The target is GrpE from Bacteroidota, the nucleotide exchange factor for the chaperone DnaK. The site is mostly helical, a nonpolar surface interspersed with polar and charged side chains.

Target sequence: MSEKIEDTSLDKNKKKKGKSEKETHDKFVEEIETLKSELEESKDKYLRLYAEFENFRKRTIRERLELMKSAAEDTMLALLPVLDDFDRAKKSAETGVEQFSEGVQLVYQKLFSILEQKGLKSMESTGEDFDPDWHEAVTDIPAPSEEMKGKNFDTIEKGYVLNDKIIRHAKVVVAK

Starting minibinder, 69 residues: SGKLRRMADARRNFLGALPHVSDEAIRHQRELDELVERLERAGGYTTGELAEATQIAIEILRLAFEADQ

Backbone model:
């Protein structure tokens, strides 16, 4: 840049050029500080927008996970009557009324294993003391012995627990 | 019987909640729907037909639960 002030206009041009160069330098410094401030403002806006986007994304993921949990519980509830049909078929085979093939048993075991891996557990209700927190008495019978009084004589419909939450109470016959 | 219908519907709703649904899971769901429709039109099902429908549901459940990870 040497705008040929290097000619022989010595002291006066040097003073004028020095002052003009200082004013130009001061204006550039001011402009640089303004641009830095605008850059920081833009950076802050970008970071704020990015944070808002990440919060929205995390919230969306969380909401989707909660929807999947609700749908999974509904799916398990809808499968309980199917488990009941397998249980009924197994009971019928034990009395010689119908056949319960090894292939059918294997399908039942596969289904229950999958559900169990996702937190489903069946209740063992027959022979236990009747407890209204776990069992629903559909009828009663005279106790066949004193030891059976107040106990579940038979289970009509199995109860189930999902992740420590009762999703279906057992339906039982109570001995009185 | 409505039991197989409810199973098929619950499976479909669960697949709709997943972020990613494989083509295999969609194919199995269609197969299950067709089987259940046929069994309902017939007015019932044997234990063998119950096991067949359940086998298809098992594959859908495995695919859906793996996608949950």
């Amino acid at each position: 840049m040497s705008e040929k002030i290097e000619d022989t206009s010595l002291d006066k041009n040097k003073k004028k050029k020095g002052k003009s160069e200082k004013e130009t330098h001061d204006k550039f410094v001011e402009e640089i500080e303004t641009l830095k401030s605008e850059l920081e403002e833009s950076k802050d806006k970008y970071l704020r927008l990015y944070a808002e986007f990440e919060n929205f994304r995390k919230r969306t993921i969380r909401e989707r996970l909660e929807l999947m949990k609700s749908a999974a519980e509904d799916t398990m509830l809808a499968l309980l009557p199917v488990l009941d049909d397998f249980d009924r078929a197994k009971k019928s085979a034990e009395t010689g009324v119908e056949q319960f093939s090894e292939g059918v048993q294997l399908v039942y075991q596969k289904l229950f294993s999958i559900l169990e891996q996702k937190g489903l557990k069946s209740m063992e209700s027959t022979g236990e003391d009747f407890d209204p927190d776990w069992h629903e008495a559909v009828t009663d019978i005279p106790a066949p012995s004193e030891e059976m009084k107040g106990k579940n004589f038979d289970t009509i419909e199995k109860g189930y627990v999902l992740n420590d939450k009762i999703i279906r109470h057992a339906k039982v016959v109570v001995a009185k | 019987s409505g039991k197989l219908r409810r199973m098929a519907d619950a499976r479909r709703n669960f697949l709709g909640a997943l972020p990613h649904v494989s083509d295999e899971a969609i194919r199995h769901q269609r197969e299950l729907d067709e089987l259940v429709e046929r069994l309902e039109r017939a007015g019932g099902y044997t234990t063998g037909e119950l096991a067949e429908a359940t086998q298809i549901a098992i594959e859908i459940l495995r695919l859906a639960f793996e996608a949950d990870q």

The binder's first helix lies along the target from Leu67 to Asp85. Its third helix covers target Phe86 and the stretch from Val104 to Lys118. All structures and binding effects described here are computed predictions, not laboratory measurements. Each round makes one change to the incumbent, the best design so far, and is judged against it.

## Round 1: P19W

P19W ranks worse than the starting design. Binder Pro19 sits in a loop, just grazing target Arg64 and Met68. The tryptophan variant cannot be placed reliably on the target, so its contacts are unknown. Proline restricts the backbone, and the loop may depend on that stiffness.

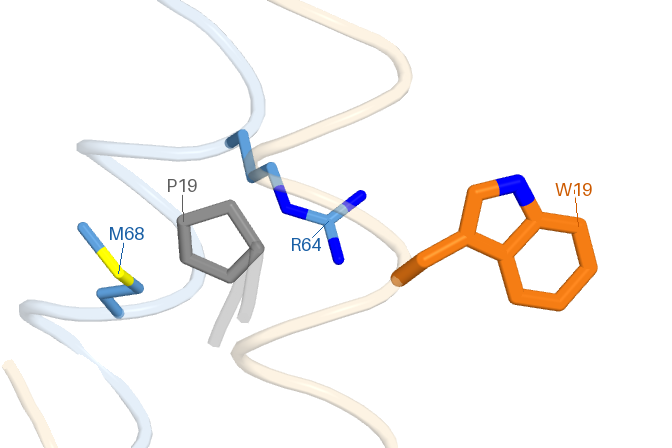
P19W overlaid on the earlier design's pose, with the old side chain in gray, the new one in orange, and target Arg64 and Met68 in blue. The close-ups each come from a single predicted structure, whose polar contacts are dashed; only those that persist from model to model count as bonds in the text.

## Round 2: A17L

A17L is predicted to be deleterious and is dropped. Ala17, in the binder's first helix, rests against target Leu67 and Met68. Leucine would seem to suit these nonpolar neighbors, but the variant has no dependable pose from which to explain the loss.

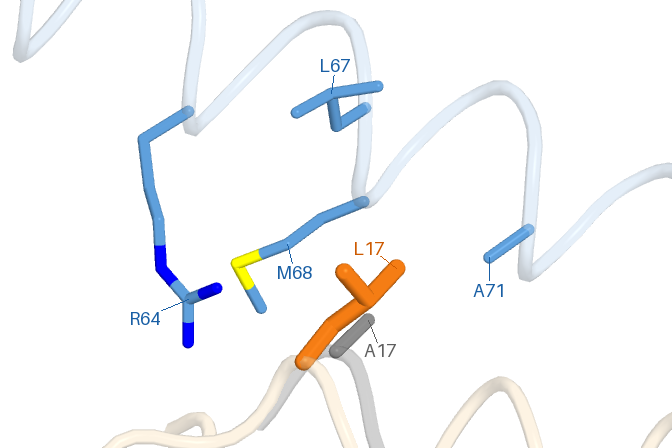
A17L beside target Arg64, Leu67, Met68 and Ala71.

## Round 3: A17W

With A17W, the design is predicted to bind more weakly, so the starting design remains the incumbent. A bulky indole now occupies the position facing target Leu67 and Met68, and the binder's placement is again uncertain. Nothing shows that size itself is the cause.

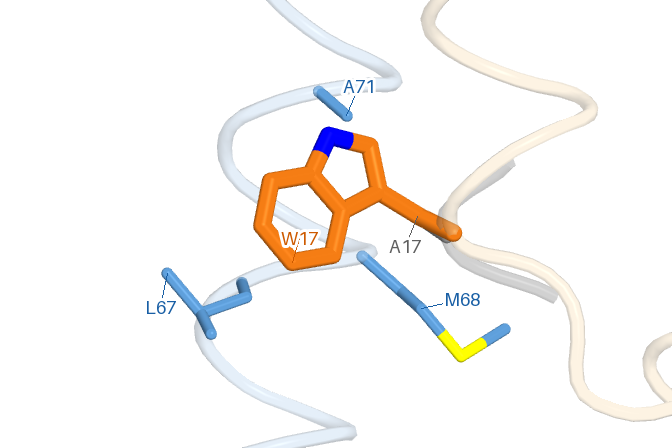
A17W with target Leu67, Met68 and Ala71.

## Round 4: D68A

D68A ranks far better and becomes the incumbent. Binder position 68, near the end of the third helix, only brushes target Met68 as either aspartate or alanine, so contacts do not explain the gain. Alanine favors helices more than aspartate does, and removing a charge beside a nonpolar patch may also help.

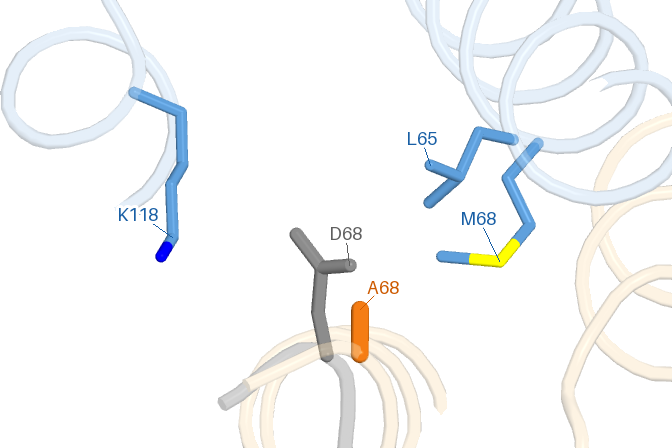
D68A near target Leu65, Met68 and Lys118.

## Round 5: T54S

T54S ranks far worse and is not kept. Thr54, in the binder's third helix, nestles among target Phe86, Val107 and Leu111, whereas the serine variant has no reliable pose. Serine keeps the hydroxyl but lacks the methyl group, which suggests that this particular incumbent has little nonpolar packing to spare.

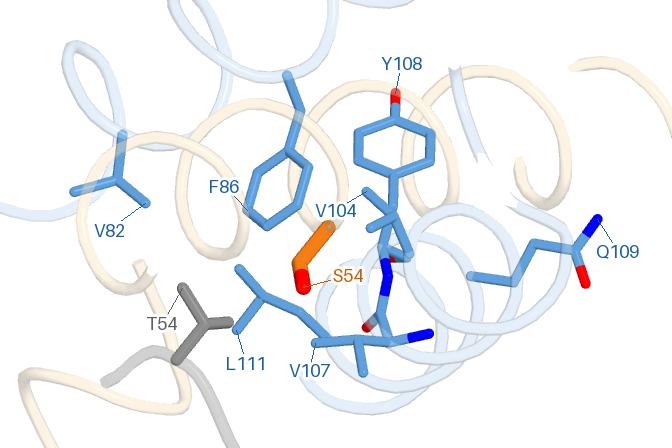
T54S overlaid on the earlier design's pose, among target residues including Phe86, Val107 and Leu111.

## Round 6: G48D

G48D is predicted to be beneficial and is carried forward. Gly48, early in the binder's third helix, has no consistent target contact, while aspartate lightly touches target Ser101 and Val104. Binder Thr47 also gains packing against target Ala89. Aspartate suits the first turn of a helix, so it may steady a segment that glycine leaves flexible.

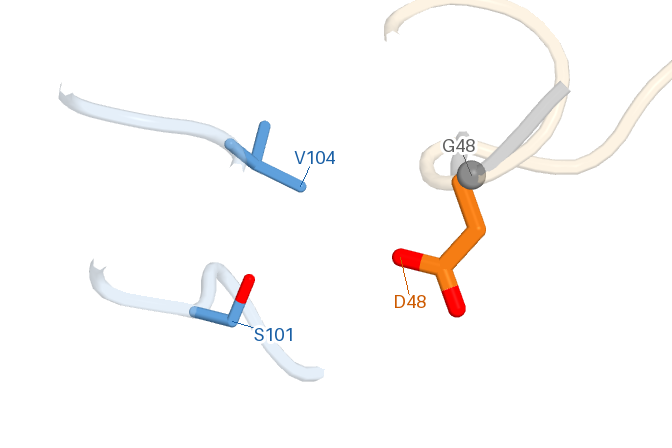
G48D next to target Ser101 and Val104.

## Round 7: K3I

The K3I variant is predicted to bind far more weakly, and the incumbent stands. Lys3, in the binder's first helix, lies against target Pro81 and forms a salt bridge with target Asp85. Isoleucine keeps Pro81 but trades Asp85 for target Val82, while binder Leu61 picks up target Leu79. The lost salt bridge may matter in this background, though that does not make it essential, and the branched side chain could itself be a poor fit.

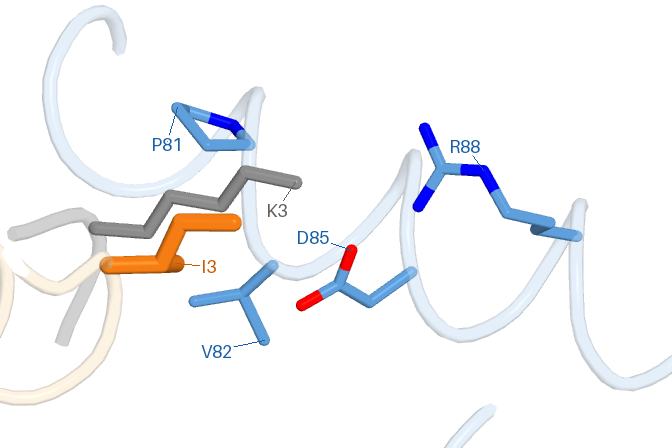
K3I with target Pro81, Val82, Asp85 and Arg88.

## Round 8: R11L

With R11L, the design is predicted to bind more tightly, and the change joins D68A and G48D in the incumbent. Arg11, in the binder's first helix, hardly reaches target Thr75, but leucine packs against it. Binder Ala10 and Phe14 also gain packing on that threonine, as does binder Leu61 on target Leu79. A compact nonpolar side chain plausibly lets the helix settle closer around the threonine's methyl group.

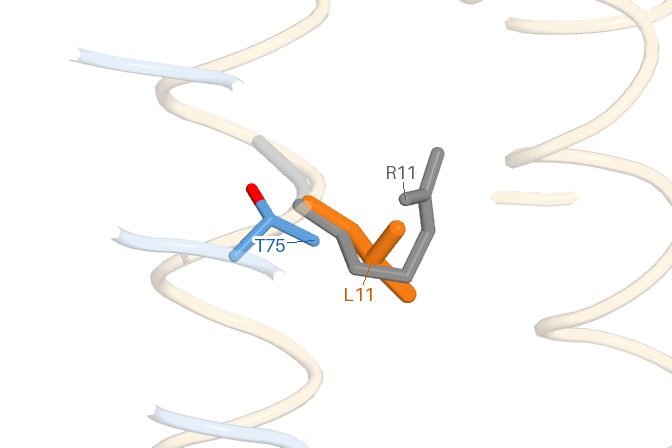
R11L facing target Thr75.

## Round 9: K3P

K3P is predicted to be neutral, so the binder keeps Lys3. Proline retains the contact with target Pro81 but gives up both packing and the salt bridge with target Asp85. That bridge therefore appears dispensable in this incumbent. The contrast with K3I could reflect proline's ease at the start of a helix, or support from the newly added Leu11.

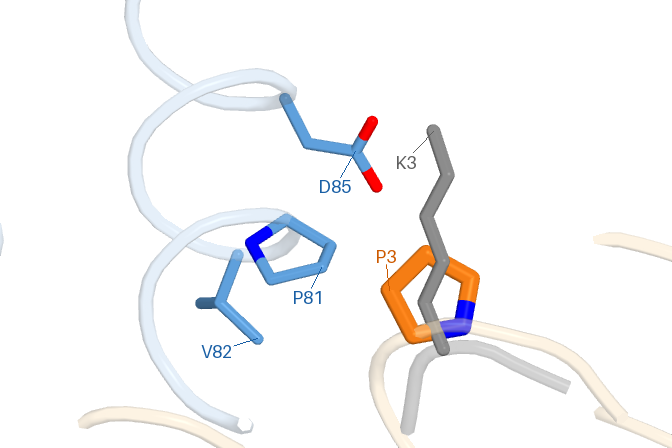
K3P alongside target Pro81, Val82 and Asp85.

## Round 10: T54A

T54A ranks about the same as the incumbent and is not adopted. Alanine still meets target Phe86 but no longer reaches target Val107 or Leu111. Its strong preference for helices may offset the lost packing, or the rest of the interface may now compensate.

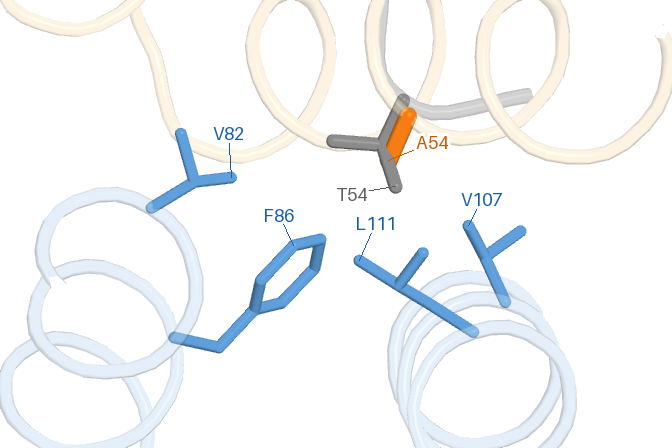
T54A among target Val82, Phe86, Val107 and Leu111.

## Round 11: L4F

Predicted binding is essentially unchanged by L4F, and the binder retains Leu4. This first-helix leucine only skims target Val82. Phenylalanine packs against that valine, and binder Tyr45 gains packing on target Asp85, but binder Met7 loses its own contact with the valine. The ring seems to redistribute packing with no net benefit.

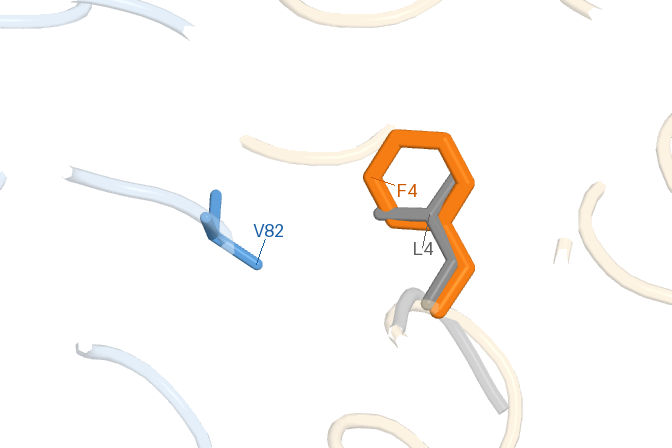
L4F beside target Val82.

## Round 12: F65I

F65I is predicted to be neutral and is set aside. Phe65, late in the binder's third helix, spans target Met76, Ile114 and Lys118, whereas isoleucine reaches only Lys118. The ring's wider coverage apparently adds little over a smaller nonpolar side chain.

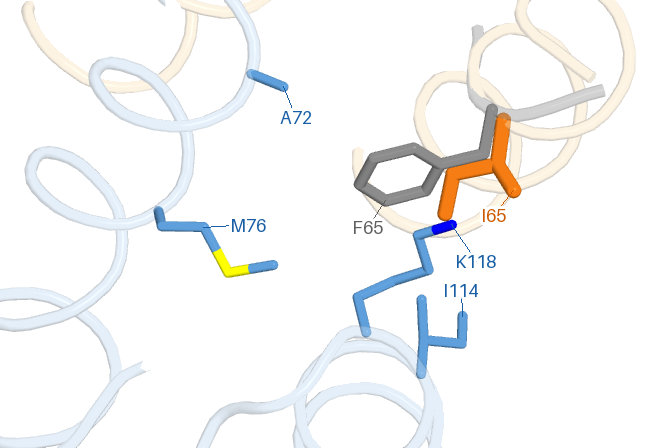
F65I with target Ala72, Met76, Ile114 and Lys118.

## Round 13: L61K

L61K ranks far worse, leaving the incumbent in place. Leu61, in the binder's third helix, sits against target Leu79, and lysine shifts to target Leu115. Binder Ala10 loses its backbone hydrogen bond to target Thr75, while binder Ile58 and Phe65 lose target Val107 and Met76, respectively. Placing a charge among nonpolar residues is costly, and it probably disturbs the seating of both helices.

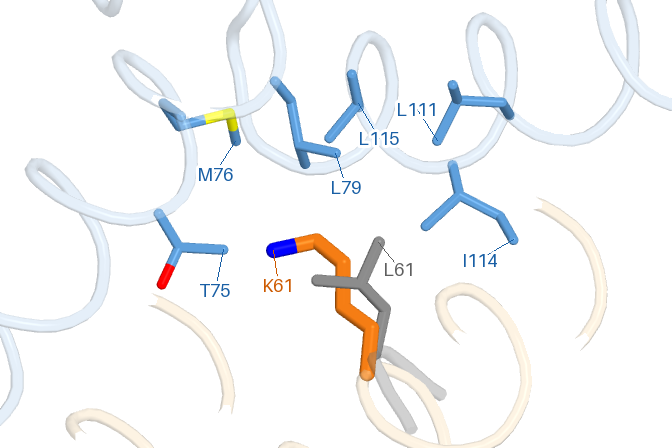
L61K among target residues including Thr75, Met76, Leu79 and Leu115.

## Round 14: A17F

A17F leaves the ranking about where it is, and the binder keeps Ala17. Phenylalanine preserves the contacts with target Leu67 and Met68 and adds target Ala71. A large residue can thus fit here, so bulk alone is an unlikely explanation for A17L and A17W. Those variants lack D68A, G48D and R11L, which together may make the design more tolerant.

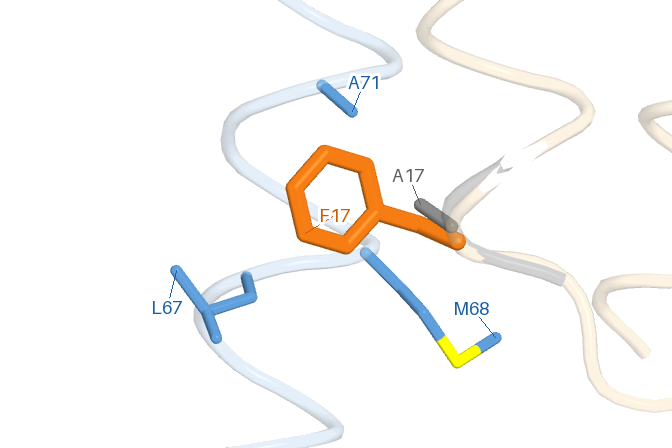
A17F next to target Leu67, Met68 and Ala71.

## Round 15: Q55R

The predicted effect of Q55R is neutral, and it is not carried forward. Gln55, in the binder's third helix, makes glancing contact with target Val107 and Lys110. Arginine packs against the valine, but bringing a positive charge near the lysine may cancel any benefit.

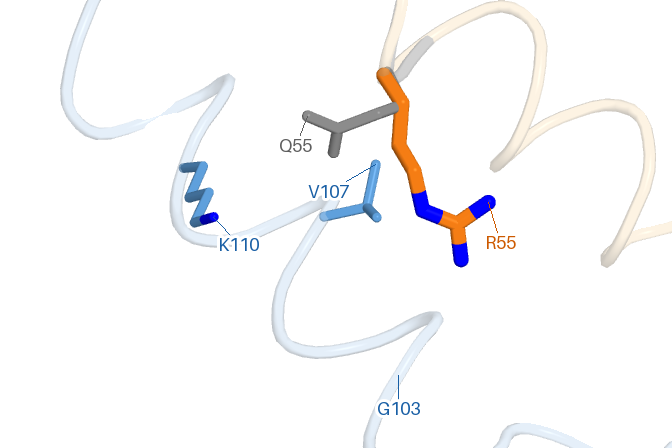
Q55R near target Gly103, Val107 and Lys110.

## Round 16: T54S

Made on the current incumbent, T54S ranks about the same and is not kept. Serine holds target Phe86 but loses target Val107 and Leu111, and binder Ile58 also loses that valine. The same change ranks far worse in round 5, where G48D and R11L are absent. These may buffer the lost packing, though their separate roles are untested.

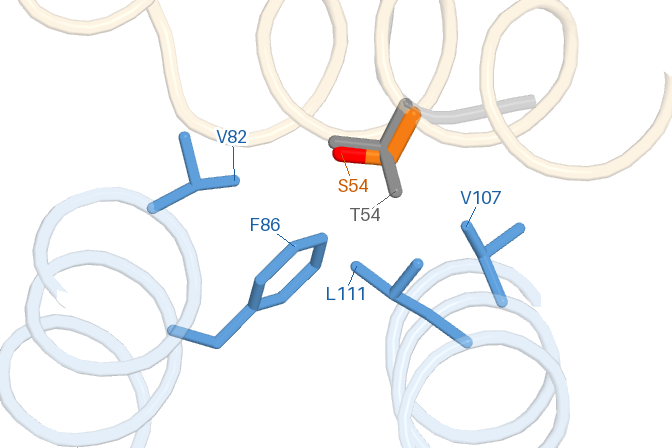
T54S with target Val82, Phe86, Val107 and Leu111.

## Round 17: R62Y

The R62Y variant is predicted to bind about as tightly as the incumbent, which stays. Arg62, in the binder's third helix, is in marginal contact with target Lys110 and Ile114. Tyrosine rests against the isoleucine, a reasonable nonpolar pairing, and the contacts do not explain why it brings no gain.

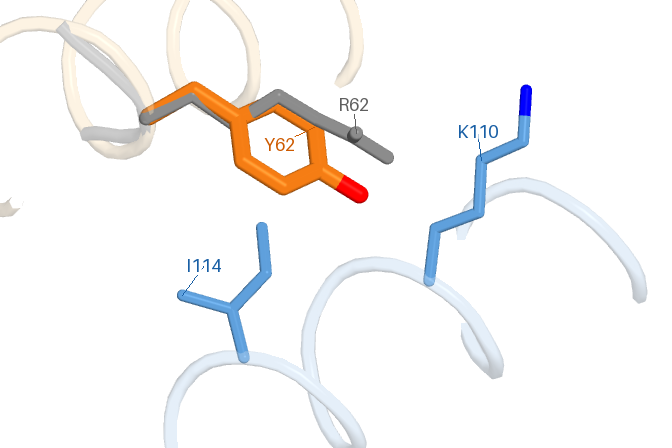
R62Y beside target Lys110 and Ile114.

## The final design

The best design in the series carries R11L, G48D and D68A. It ranks far better than the start, and its interface is predicted with confidence.

Final sequence: SGKLRRMADALRNFLGALPHVSDEAIRHQRELDELVERLERAGGYTTDELAEATQIAIEILRLAFEAAQ

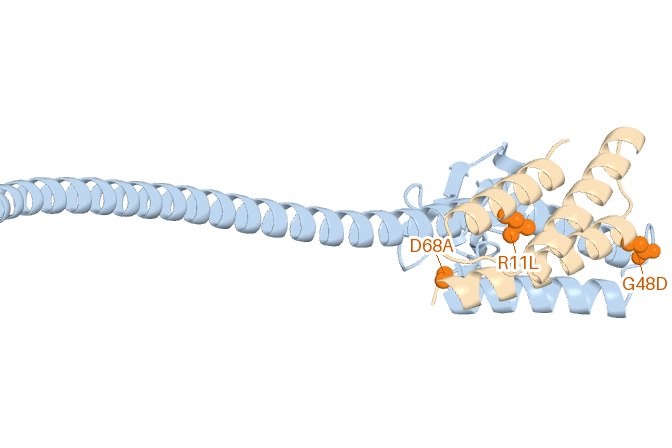
The final complex, with the target in pale blue, the binder in pale orange, and side chains that differ from the start as orange spheres.

## What the target wants from a binder

The predictions favor two helices presenting a largely nonpolar face. On the binder's first helix, Met7 covers target Leu79 and Val82, while Ala10, Leu11 and Phe14 gather around target Thr75, with leucine preferred over arginine at position 11. Binder Ala17 and the adjoining Leu18 meet target Met68. On the third helix, Leu50, Ala51, Thr54 and Ile58 cover the patch around target Phe86, Val107 and Leu111. Binder Leu61 meets target Leu79 and is best kept nonpolar, while position 65 accepts phenylalanine or isoleucine.

Polar contacts complete the modelled interface: binder Lys3 and Tyr45 engage target Asp85, and binder Thr47 hydrogen-bonds to target Glu98. At the margins, the predictions favor aspartate at binder position 48 and alanine at 68, possibly because each suits its place in the helix.

The predictions argue against lysine at binder position 61, isoleucine at 3 and tryptophan at 19. Alanine at 17 and threonine at 54 are the safer choices, since the alternatives tried are at best neutral, and only in the improved background. Larger side chains at 4, 55 and 62 add local packing without a predicted gain in binding.